Interviewer: The target is S-adenosylmethionine decarboxylase proenzyme from Pseudonocardia: MHVLADVTDVADPACFDPAFLVDAFHDALREAGTTVRRTLVEEFTPHGTSVMVVLAESHASLHTWPERRTMLIDAFTCGPVSPLPVVEKFAAKLGDCRVEVTRVDRGSGGPEH

The starting nanobody, numbered sequentially along its chain, is: QVQLVETGGGLVQPGGSLRLSCTASGFALSDAGMYWVRQAPGKGLEWLSGISVPEDYLSYARSVKGRFTISRDNAKNTLYLQMNSLQPDDTAVYFCVKRDPSGSSPTRFDYWGQGTQVTVSS

In silico complex, binder last:
Amino acid sequence: MHVLADVTDVADPACFDPAFLVDAFHDALREAGTTVRRTLVEEFTPHGTSVMVVLAESHASLHTWPERRTMLIDAFTCGPVSPLPVVEKFAAKLGDCRVEVTRVDRGSGGPEH
Amino acid sequence: QVQLVETGGGLVQPGGSLRLSCTASGFALSDAGMYWVRQAPGKGLEWLSGISVPEDYLSYARSVKGRFTISRDNAKNTLYLQMNSLQPDDTAVYFCVKRDPSGSSPTRFDYWGQGTQVTVSS
Repeated sequence: MHVLADVTDVADPACFDPAFLVDAFHDALREAGTTVRRTLVEEFTPHGTSVMVVLAESHASLHTWPERRTMLIDAFTCGPVSPLPVVEKFAAKLGDCRVEVTRVDRGSGGPEH
Repeated sequence: QVQLVETGGGLVQPGGSLRLSCTASGFALSDAGMYWVRQAPGKGLEWLSGISVPEDYLSYARSVKGRFTISRDNAKNTLYLQMNSLQPDDTAVYFCVKRDPSGSSPTRFDYWGQGTQVTVSS
């Protein structure tokens, strides 16, 4: 299952600090039952941070637009671990914000091992 | 039980340097995301620098990048902020902050020290 989340109206500007994002996103991934393999972090000029995470279960990513108080989350897992708790656990760490979630089935027409 | 004590603030001339220290008790610094935050007179909080627990990722606000360096000494359980090329706009109270993973917002539920005053003036 693939989950896309738009997190808007993030009230606390501290939530956009890149070290906080790495901390909070990794905590959410662990709490959701995923296994982190590798993390890539990229900070953009003049603003914004991307956190890209390779999971044993597939991947998760986080992209921020601090000037719009917005974060975009993409979480995809194969097998029994649901990616939806990743979004829920992460958003809970931001305080006041608005979350819109889209769920997309992927690879459902293909065989699994 | 969590305590954070900042020291090292003071009066310095423009272009000068200071090193702030934050001594932690009640937890190991290696186990927690740690941050430096300042509040200038009449302004809101400014998140300056952090070190994440996984990855030890270092972050810096654009206003201080290249001038300030965050570091920690786990044996002394102490976080540092080396501040170089100080300007009058760096005048503020500086806080050390420990992230609480169970908190609902960094500024609401994190642990803060009492702060140390830095004044940059000729």

Designer: Every structure and binding outcome here comes from computation, not measurement.

Interviewer: Judge the nanobody variant with P54→E and R99→Y: does binding drop?

Designer: No, predicted binding climbs, and this becomes the parent. In CDR2, proline only rests against target H26; glutamate adds hydrogen bonds to H26 and D23 and a salt bridge to target R30. In CDR3, tyrosine gives up arginine's salt bridge to target D27 but removes a positive charge near target K93. Either substitution could be responsible.

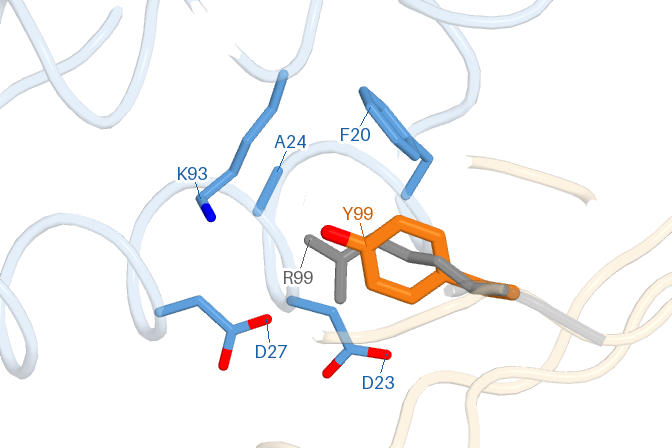
R99→Y, with the old side chain gray, the new one orange, and target F20, D23, A24, D27 and K93 blue. These views use one predicted model apiece and draw its polar contacts as dashes; the discussion ignores those that don't recur across predictions.

Interviewer: Is it a worse binder after S52→M and Y57→V?

Designer: Yes, it is predicted to be far worse, with no reliable pose. In the parent's CDR2, S52 sits against target A19 and V22, while Y57 covers target P18, V22 and V41 and hydrogen-bonds to E43. Methionine may crowd its site, and valine probably cannot replace the ring.

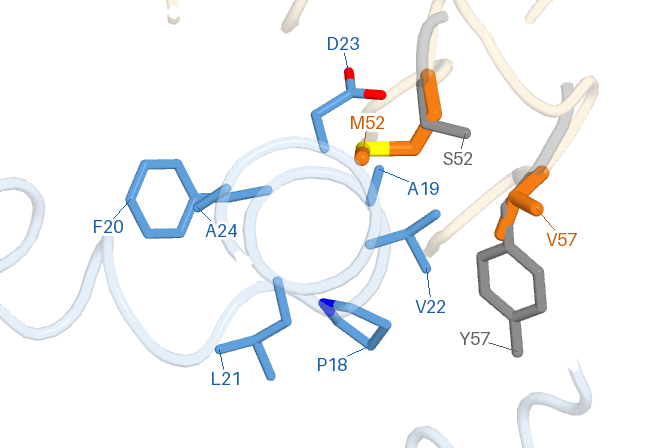
Y57→V and S52→M overlaid on the parent's pose, near target P18, A19 and V22.

Interviewer: What happens with S59→G?

Designer: Modelled binding gets much weaker, and the nanobody cannot be placed reliably. This CDR2 serine hydrogen-bonds to target D17 and touches P18. Glycine removes the hydroxyl and may also loosen the backbone.

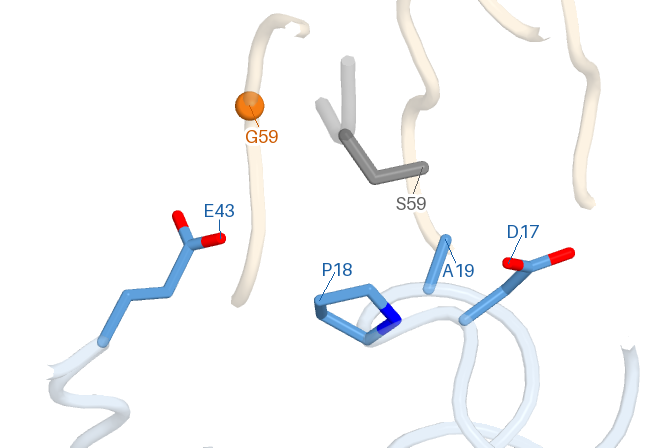
S59→G beside target D17, P18, A19 and E43.

Interviewer: E55→L, S59→V and F109→M together would impair recognition. True?

Designer: True, and severely, in the prediction. Valine keeps contact with target P18 but loses serine's hydrogen bond to D17. In CDR3, methionine loses phenylalanine's contacts with target A14 and F20, while leucine in CDR2 keeps glutamate's partners. The missing hydroxyl is a suspect, given the glycine result.

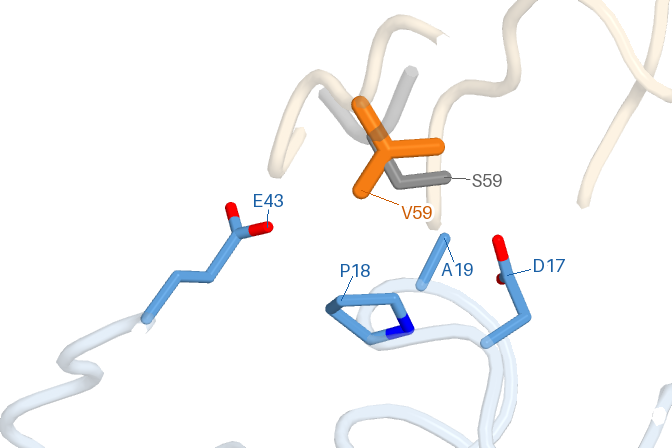
S59→V beside target D17, P18, A19 and E43.

Interviewer: Judge S52→P with L58→E: does binding drop?

Designer: Yes, predicted binding drops sharply, leaving no dependable pose. Proline may distort CDR2 where serine meets target A19 and V22. Binder L58 only grazes target E43, but glutamate there could bring like charges together.

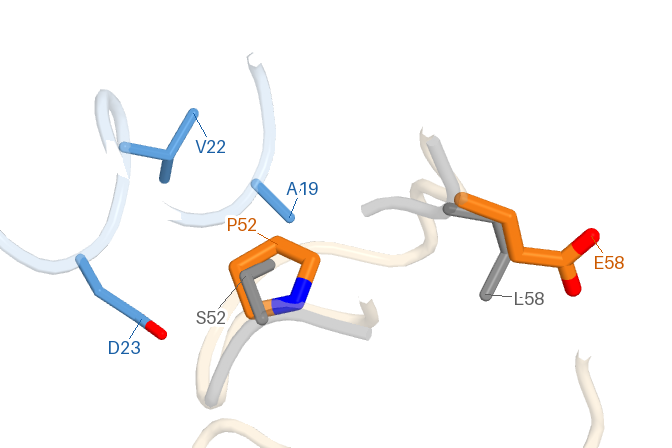
S52→P and L58→E, with target A19, V22 and D23.

Interviewer: Is the G103→D variant a worse binder than the parent?

Designer: Yes, it is computed to bind worse. Either residue at this CDR3 position only brushes target K93, and binder P101 even gains a backbone hydrogen bond to that lysine. The contacts don't explain the loss.

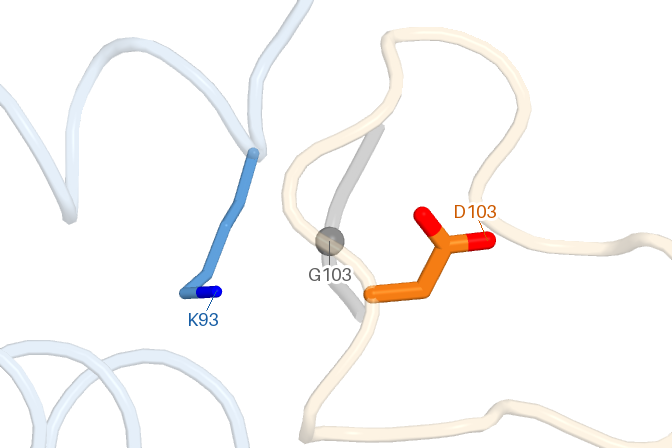
G103→D near target K93.

Interviewer: What happens if we go with E55→L alone?

Designer: Predicted binding improves, and the substitution is carried forward. Both side chains lie against target V22 and T39, so the likely advantage is having a nonpolar group there instead of a charge that prefers water. This also points to the other two substitutions as the trouble in the earlier triple variant.

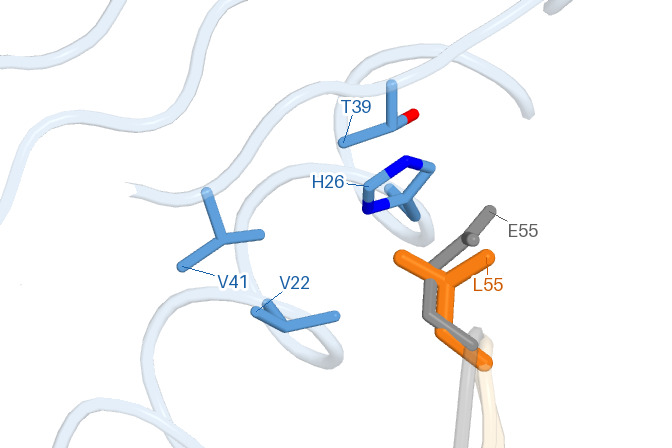
E55→L among target V22, H26, T39 and V41.

Interviewer: Y35→W, I51→F and R108→T would impair recognition. True?

Designer: True, modelled recognition suffers, and the pose shifts. In CDR3, threonine loses arginine's salt bridge to target D12 and its hydrogen bonds to the backbone of target K93 and L94. In CDR1, tryptophan trades tyrosine's hydrogen bond to target F20 for one to D17. Binder position 51 skims target A19 either way. The blame cannot be divided.

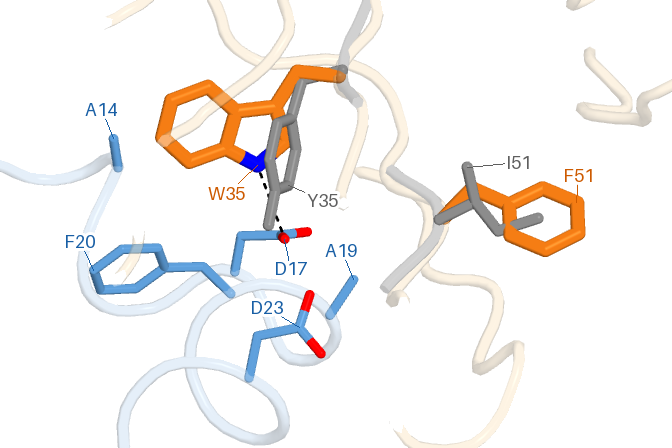
Y35→W and I51→F, with target A14, D17, A19, F20 and D23.

Interviewer: Judge S104→G: does binding drop?

Designer: No, it holds steady in the prediction, and the parent stays. Neither residue at this CDR3 position makes lasting contact with the target.

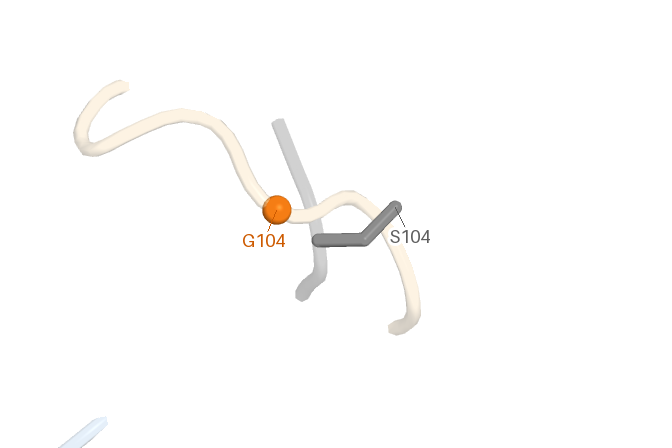
S104→G, with no target residue close enough to draw.

Interviewer: Is it a worse binder after Y99→R, S104→G and F109→S?

Designer: No, it is predicted to bind better, so all three CDR3 substitutions enter the parent. Tyrosine touches only target F20; arginine also reaches D23 and restores the salt bridge to D27. Glycine lightly brushes the target, and serine gives up phenylalanine's contacts with target A14 and F20. Arginine suits this acidic stretch of helix, but no variant tests it alone.

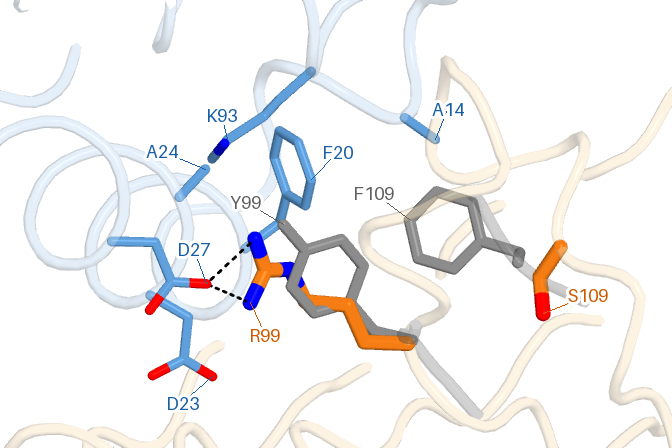
Y99→R and F109→S, with target A14, F20, D23 and D27.

Interviewer: What happens with V53→H?

Designer: Very little; computed binding is roughly unchanged, and valine stays. This CDR2 position hydrogen-bonds to target D23 through its backbone, which either residue can do.

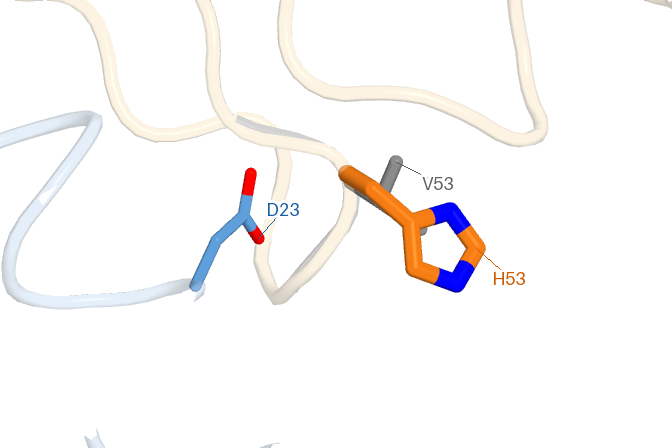
V53→H beside target D23.

Interviewer: E54→P, P101→S and D110→A would impair recognition. True?

Designer: True, according to the prediction. Proline keeps contact with target H26 but loses V22, the R30 salt bridge and, lacking an amide hydrogen, the backbone bond to D23. The two CDR3 positions have little target contact before or after, so position 54 is the likeliest cause, though it isn't isolated.

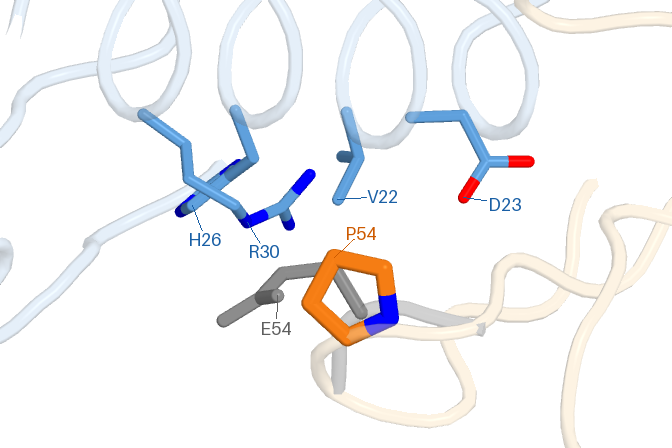
E54→P beside target V22, D23, H26 and R30.

Interviewer: Judge G50→E: does binding drop?

Designer: Yes, predicted binding falls steeply, and no trustworthy pose emerges. This CDR2 glycine lies just within reach of target D17 and A19. Glutamate probably lacks room and would put one acid beside another.

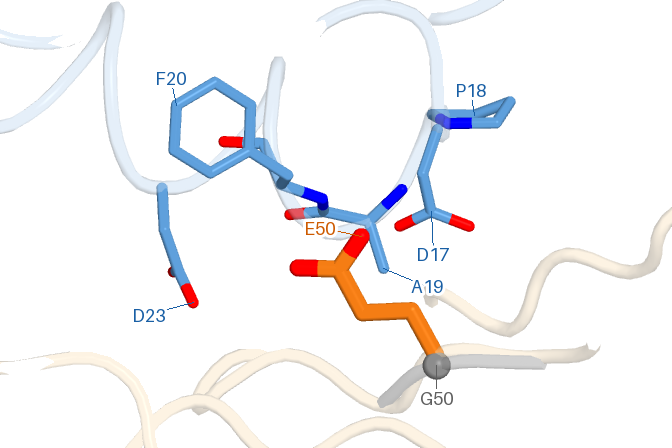
G50→E overlaid on the parent's pose, near target D17, A19 and F20.

Interviewer: Is it a worse binder after G50→I, Y57→W and T107→N?

Designer: Yes, far worse as modelled, with its placement uncertain. Isoleucine adds bulk at position 50, tryptophan lacks the tyrosine hydroxyl that bonds to target E43, and asparagine may disturb threonine's hydrogen bonds from CDR3 to target D12. Any of these could contribute.

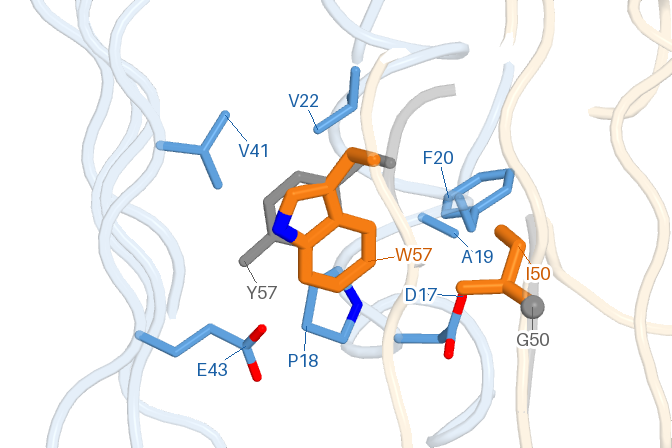
Y57→W and G50→I overlaid on the parent's pose, near target D17, P18, V22, V41 and E43.

Interviewer: What happens with G33→K and S52→V?

Designer: Expected binding gets much weaker. In CDR1, glycine scarcely meets target D23; lysine forms a salt bridge to target D27 but approaches the positive R30. Valine contacts target D23 instead of A19 and V22, and binder V53 and E54 both lose their backbone hydrogen bonds to D23. Added bulk may be displacing CDR2.

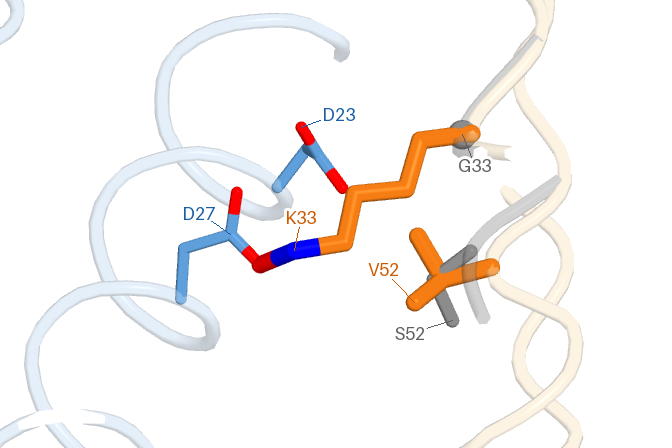
S52→V and G33→K near target D23 and D27, with the parent overlaid on the variant's pose.

Interviewer: Y35→L would impair recognition. True?

Designer: True, predicted recognition is impaired. The CDR1 tyrosine leans on target F20, whereas leucine makes no consistent contact, suggesting that the ring's reach matters.

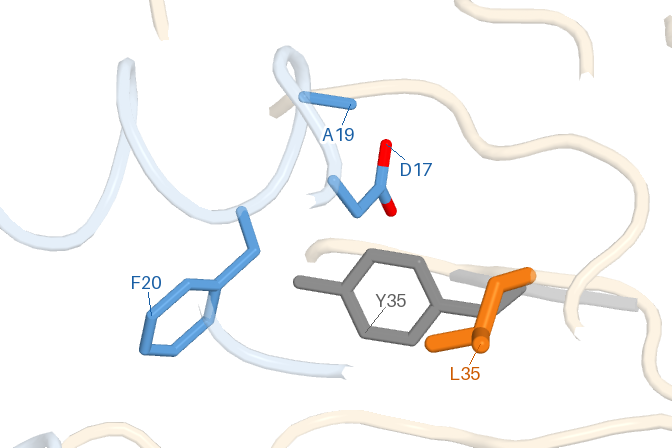
Y35→L beside target D17, A19 and F20.

Interviewer: Which design ranks highest overall?

Designer: The one that differs from the start by P54→E, E55→L, S104→G and F109→S. It is predicted to bind far better than the start, with a confidently modelled interface: QVQLVETGGGLVQPGGSLRLSCTASGFALSDAGMYWVRQAPGKGLEWLSGISVELDYLSYARSVKGRFTISRDNAKNTLYLQMNSLQPDDTAVYFCVKRDPSGGSPTRSDYWGQGTQVTVSS

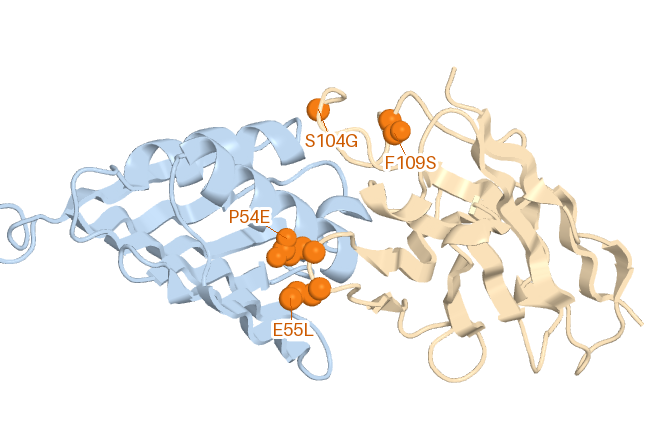
The final complex, with the target pale blue, the binder pale orange and side chains that differ from the start as orange spheres.

Interviewer: What does this target want from a binder?

Designer: The predictions favor a close-fitting CDR2: Y57 spanning target P18, V22, V41 and E43, the S59 hydroxyl at target D17, nonpolar L55 by target T39, and backbone hydrogen bonds from positions 53 and 54 to target D23. The best design also matches charges along the target helix, pairing binder E54 with R30 and binder R99 with D27, although neither is tested alone. Binder Y35 and P106 cover target F20, while the small polar S105 and T107 hydrogen-bond to target D12.

They disfavor removing the hydroxyl at binder position 59 or replacing the tyrosine at 35. Variants that enlarge G50 or replace S52 or Y57 also fare very poorly, though most carry several substitutions. Histidine at 53 and glycine at 104 are tolerated, probably because the target makes little use of either side chain.